Researcher: The target is a bacterial DUF5758 domain-containing protein.

Target sequence: VPVEVIERWLKDESWRVRAAAMNACKANNIPVPVIRTIEPPEKVYKKCVGGIIVVASIPKDAQIRGNVGHKCRASKAVIVEIIGDLCGEQVGISKYDLKTLYYAGDEVEIDNFDFSDEECSTGFHFFCTIEEARRY

Starting minibinder: NELINKAIEYFEKAKKGELTKEELKDALFVVIKLMQPDESDEEIQKFVDENPDKMPKLFKILQHEYEQQLREKGLLPPN

Modeller: All structures and binding effects here are computed, and experiments would be needed to confirm them.

Researcher: The first candidate makes the binder substitutions Gln36Arg and Glu65Arg. What happens?

Modeller: It is less likely to bind, by the model. Gln36, in a loop, hydrogen bonds to the backbone of target Lys95 and touches Leu98, while Glu65, in helix 4, meets target Val49. Long, charged arginines may suit these spots poorly, but the candidate cannot be placed reliably, so the cause is uncertain.

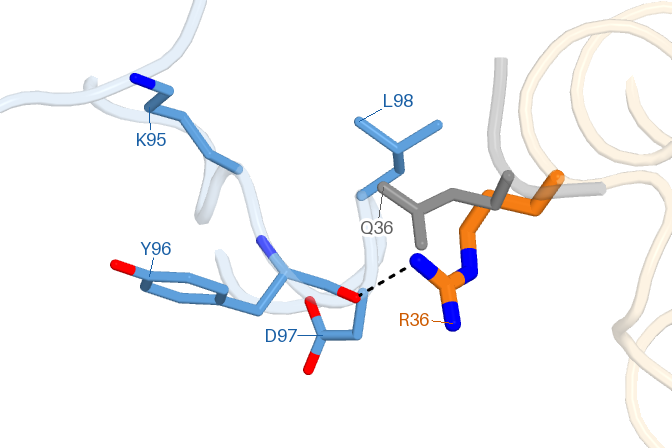
Gln36Arg near target Lys95, Tyr96, Asp97 and Leu98, with the old side chain gray, the new one orange and the target's residues blue. Only one of the repeated predictions is pictured each time, with dashes for its possible hydrogen bonds; the text goes by what most predictions agree on, which may be fewer bonds.

Researcher: What about Lys57Leu with Glu65Lys?

Modeller: The pair is predicted to be harmful. Leucine cannot keep the salt bridge from Lys57, in helix 4, to target Glu89, and Glu65Lys reverses a charge beside target Val49. With no dependable model of the complex, neither can be singled out.

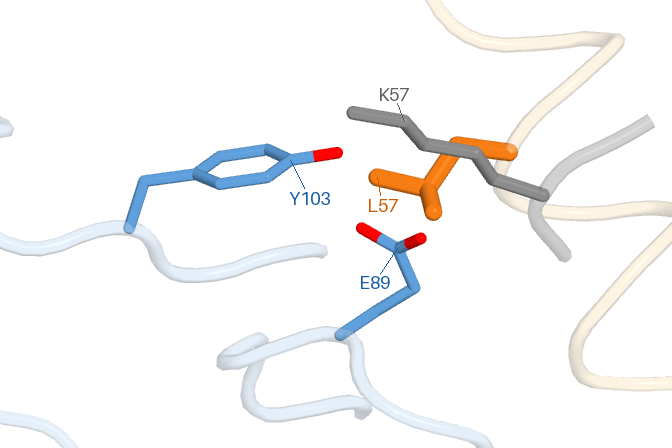
Lys57Leu near target Glu89 and Tyr103.

Researcher: And Phe47Asp, in helix 3?

Modeller: That is predicted to be damaging. Phe47 lies against target Lys99. Aspartate could in principle pair with a lysine, but no convincing binding arrangement emerges, suggesting that the ring's nonpolar surface matters more.

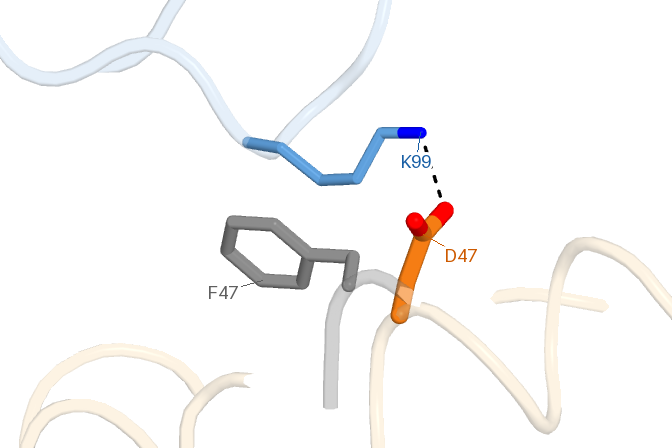
Phe47Asp near target Lys99.

Researcher: How does Leu58Val, in helix 4, fare?

Modeller: It is predicted to be helpful, and becomes the working design. Leucine touches target Ile93, whereas valine reaches Leu101 too. Binder Phe47 also gains target Leu101, Lys54 gains Tyr103 and Lys60 gains Glu89, although Lys57 loses its salt bridge. The shorter side chain may let the helix settle differently against this hydrophobic patch.

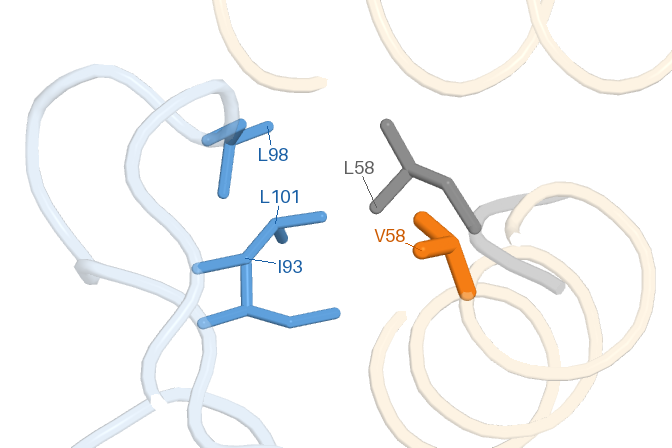
Leu58Val near target Ile93, Leu98 and Leu101.

Researcher: Suppose we add His64Phe and Arg71Ile, both in helix 4.

Modeller: This candidate is far more likely to bind, by the model, and both carry into the working design. His64 touches target Cys87; phenylalanine instead covers Gly50 and Leu86, a plausible seat for a nonpolar ring. Elsewhere, binder Ile32 meets target Leu98 and Gln36 hydrogen bonds to that leucine's backbone, though Glu39 comes near the like-charged target Asp97. Neither residue at position 71 makes lasting contact with the target, but without separate candidates the credit stays shared.

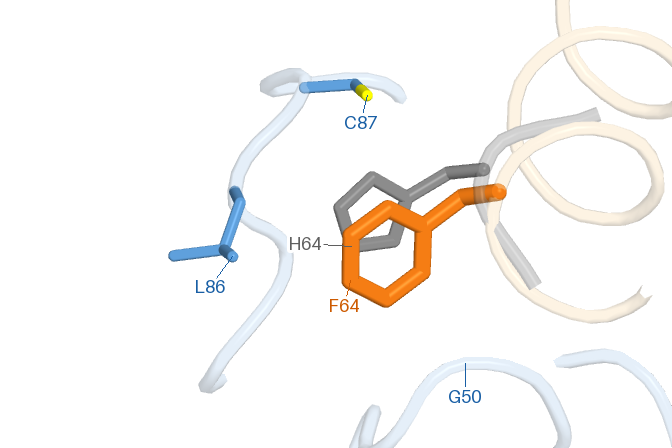
His64Phe near target Gly50, Leu86 and Cys87.

Researcher: What does Phe47Tyr do?

Modeller: It is predicted to be very damaging. Phenylalanine touches target Lys99 and Leu101. Tyrosine keeps Lys99 and hydrogen bonds to the Leu98 backbone, but loses Leu101. Binder Glu43 also gains a salt bridge to Lys99, and Glu39 leaves Asp97. These polar gains apparently cannot replace the hydrophobic fit.

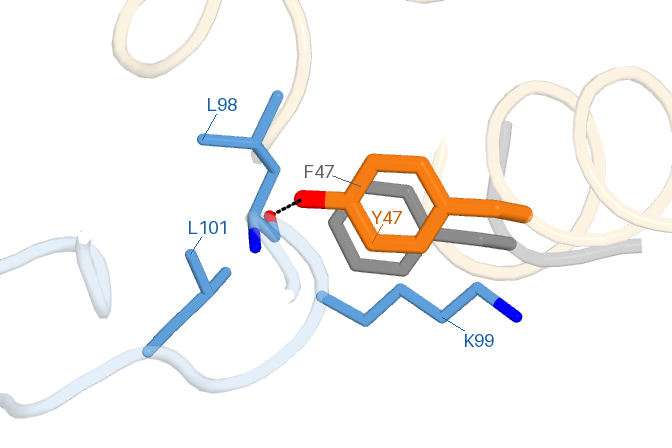
Phe47Tyr near target Leu98, Lys99 and Leu101.

Researcher: And Gln36Tyr together with Phe64Leu?

Modeller: Binding becomes much less likely, by the model. Gln36 hydrogen bonds to the backbone of target Tyr96 and Leu98; tyrosine bonds to that of Ser94 instead. Leu64 keeps target Leu86 but loses Gly50. Binder Met35 loses target Leu98, Glu39 loses its salt bridge to Lys99, and Phe47 trades Lys99 for Leu98. Either substitution could be responsible.

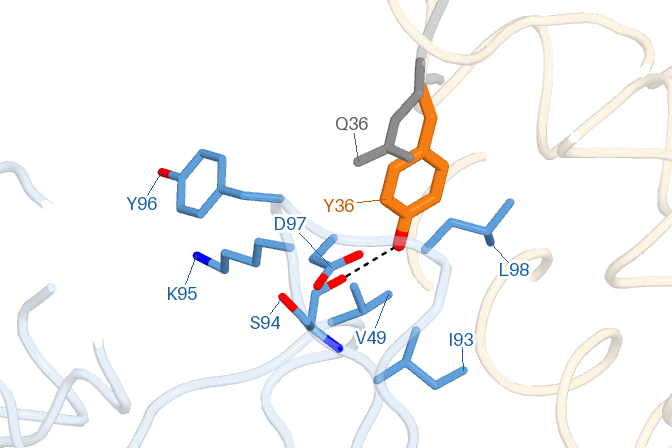
Gln36Tyr near target Val49 and the stretch from Ile93 to Leu98.

Researcher: What if Val58Leu restores the original residue?

Modeller: The reversal is predicted to be very harmful. Both side chains now touch target Ile93 and Leu101, so the contacts do not explain it. It does agree with the earlier preference for valine, perhaps because space is tight.

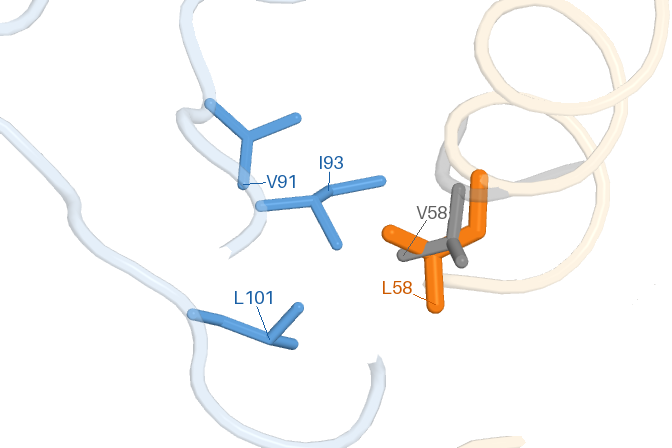
Val58Leu near target Val91, Ile93 and Leu101.

Researcher: How about Met35Ile, in helix 2, with Phe47Leu?

Modeller: Together they are predicted to be severely damaging. Met35 reaches target Leu98, which the shorter, branched isoleucine does not. Leu47 keeps target Lys99 but exchanges Leu101 for Leu98. Binder Gln36 loses its backbone hydrogen bonds, and Val58 loses Leu101. Nonpolar character alone seems insufficient for this pair of positions; shape probably counts too.

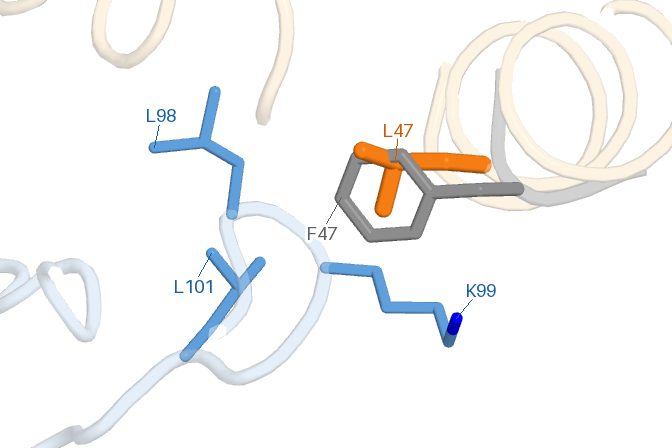
Phe47Leu near target Leu98, Lys99 and Leu101.

Researcher: Next is Gln36Leu with Lys54Trp.

Modeller: That candidate is far less likely to bind, by the model. Leucine has no amide to hydrogen bond to the target loop, and tryptophan adds bulk where Lys54, in helix 4, meets target Tyr103. The binder's placement is too uncertain to show new contacts or apportion the loss.

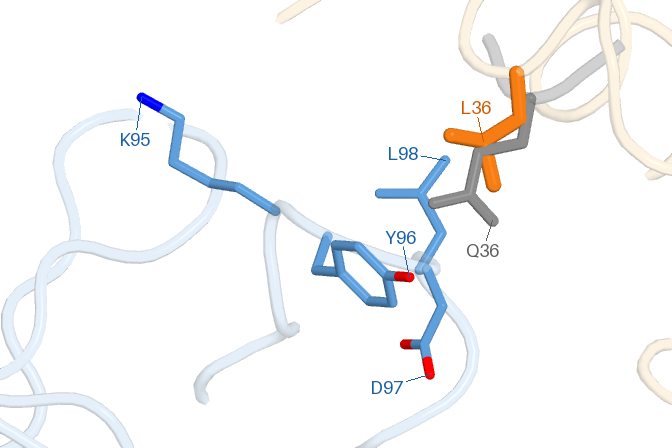
Gln36Leu near target Lys95, Tyr96, Asp97 and Leu98.

Researcher: What comes of Lys57Ser?

Modeller: Serine is predicted to be advantageous, and joins the working design. Lys57 by now touches target Glu89 without a salt bridge. Serine keeps the contact and adds a hydrogen bond, so a short hydroxyl side chain may serve this carboxylate better than a long, flexible one.

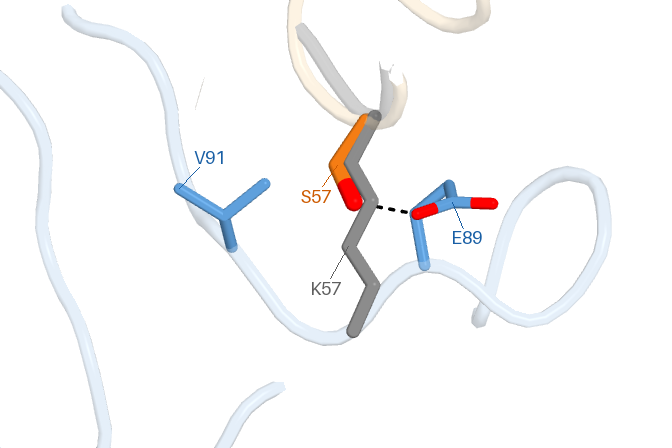
Lys57Ser near target Glu89 and Val91.

Researcher: And Glu39Asp, in the same loop as Gln36?

Modeller: It is predicted to be tolerated, with no real gain, so the working design keeps glutamate. Aspartate rests less against target Lys99 but retains the salt bridge, and remains near Asp97. The charge seems to matter more than the length.

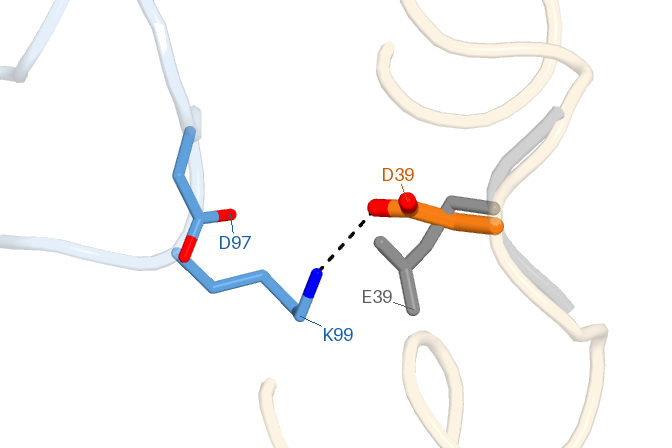
Glu39Asp near target Asp97 and Lys99.

Researcher: Does Lys54Leu change anything?

Modeller: It makes binding less likely, by the model. Leucine touches target Tyr103 just as lysine does, so the contacts give no reason. Lysine's reach or charge may suit the aromatic ring better.

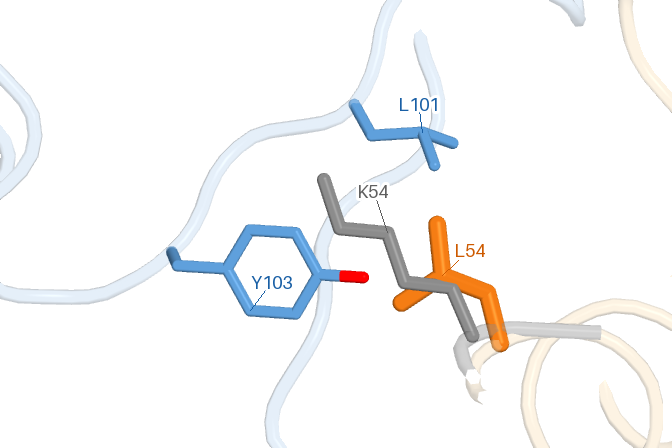
Lys54Leu near target Leu101 and Tyr103.

Researcher: What about Glu39Asp combined with Ile61Met?

Modeller: The combination is predicted to be harmful. Asp39 behaves as it does alone, where it is neutral, which points to Ile61Met. Ile61, in helix 4, nestles among target Val49, Ile52, Leu86, Glu89, Val91 and Ile93. Methionine loses Val49, and probably fills this largely hydrophobic hollow less snugly than a branched side chain.

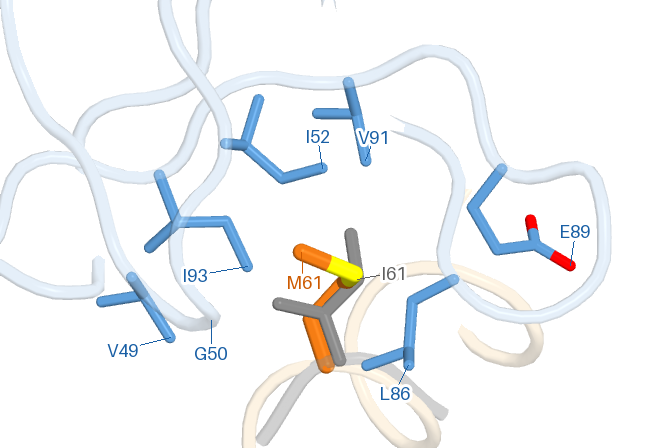
Ile61Met near target Val49, Gly50, Ile52, Leu86, Glu89, Val91 and Ile93.

Researcher: And Lys54Pro?

Modeller: Proline is predicted to be damaging. It touches target Leu101 in place of Tyr103. Like leucine, it gives up lysine's length and charge, and it may also constrain the helix backbone.

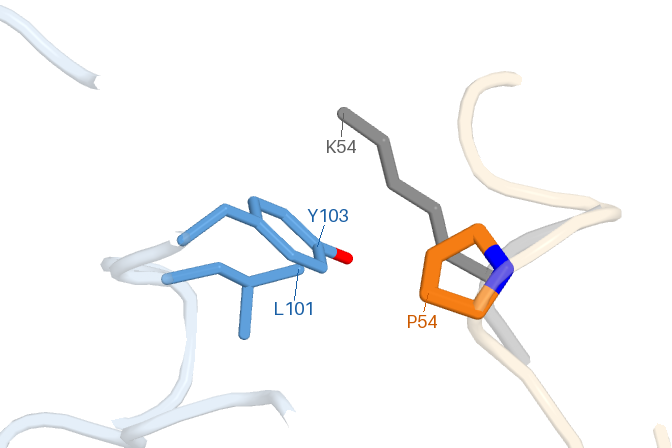
Lys54Pro near target Leu101 and Tyr103.

Researcher: How do Phe47Asn and Phe64Leu fare together?

Modeller: They are predicted to be strongly harmful. Asn47 keeps target Lys99 and hydrogen bonds to the Leu98 backbone but loses Leu101, much as tyrosine does. Leu64 trades target Gly50 and Leu86 for Cys87. Binder Gln36 also loses its bond to Leu98, and Glu39 eases away from Asp97 and Lys99. Both rings go at once, so their separate costs are unknown.

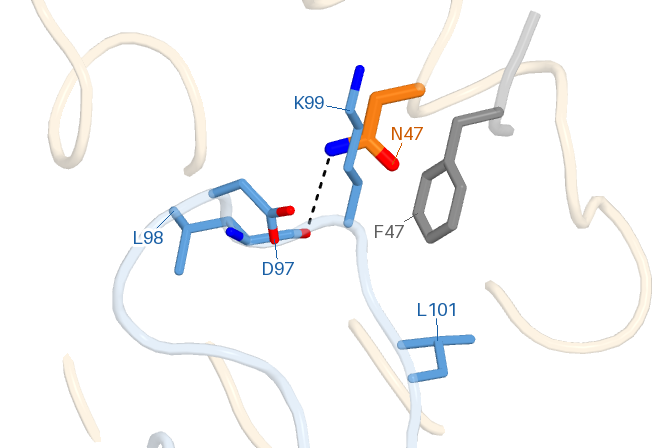
Phe47Asn near target Asp97, Leu98, Lys99 and Leu101.

Researcher: Which design comes out best overall?

Modeller: The one carrying Lys57Ser, Leu58Val, His64Phe and Arg71Ile. By the model, it is far more likely to bind than the start, and its interface is confidently predicted.

Final sequence: NELINKAIEYFEKAKKGELTKEELKDALFVVIKLMQPDESDEEIQKFVDENPDKMPSVFKILQFEYEQQLIEKGLLPPN

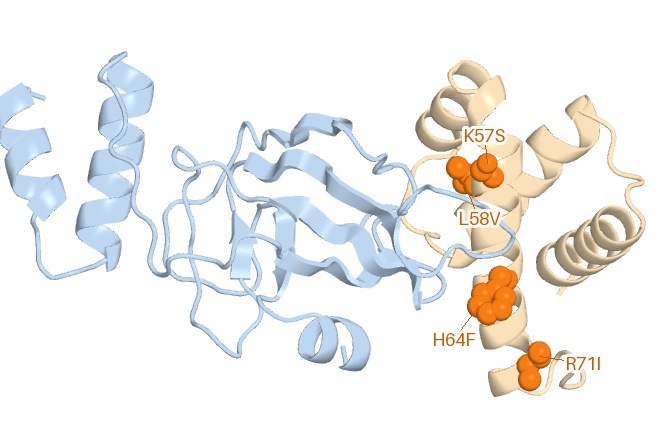
The whole final complex, with the target pale blue, the binder pale orange and side chains that differ from the start as orange spheres.

Researcher: So what does this target want from a binder?

Modeller: The predictions favor a closely fitted nonpolar face on helix 4: branched Ile61 in the hollow around target Val49, Ile52, Leu86 and Val91, compact Val58 against Ile93 and Leu101, and Leu62 against Ile93 and Leu98. Phe64 over target Gly50 and Leu86 also looks favorable, though it is never changed alone. At the edges, they favor a small hydrogen bond donor, Ser57, beside target Glu89, which also pairs with binder Lys60, and lysine at position 54 beside target Tyr103.

Along the target loop from Tyr96 to Leu101, they favor the plain aromatic ring of Phe47 and accept either acidic residue at position 39 opposite Lys99. Met35, Gln36 and Glu65 seem worth keeping, although the evidence comes only from paired substitutions. The choices to avoid, by the model, are polar groups at binder position 47, leucine at 58, methionine at 61, and leucine or proline at 54. A new hydrogen bond is not expected to pay if it costs the hydrophobic contact with target Leu101.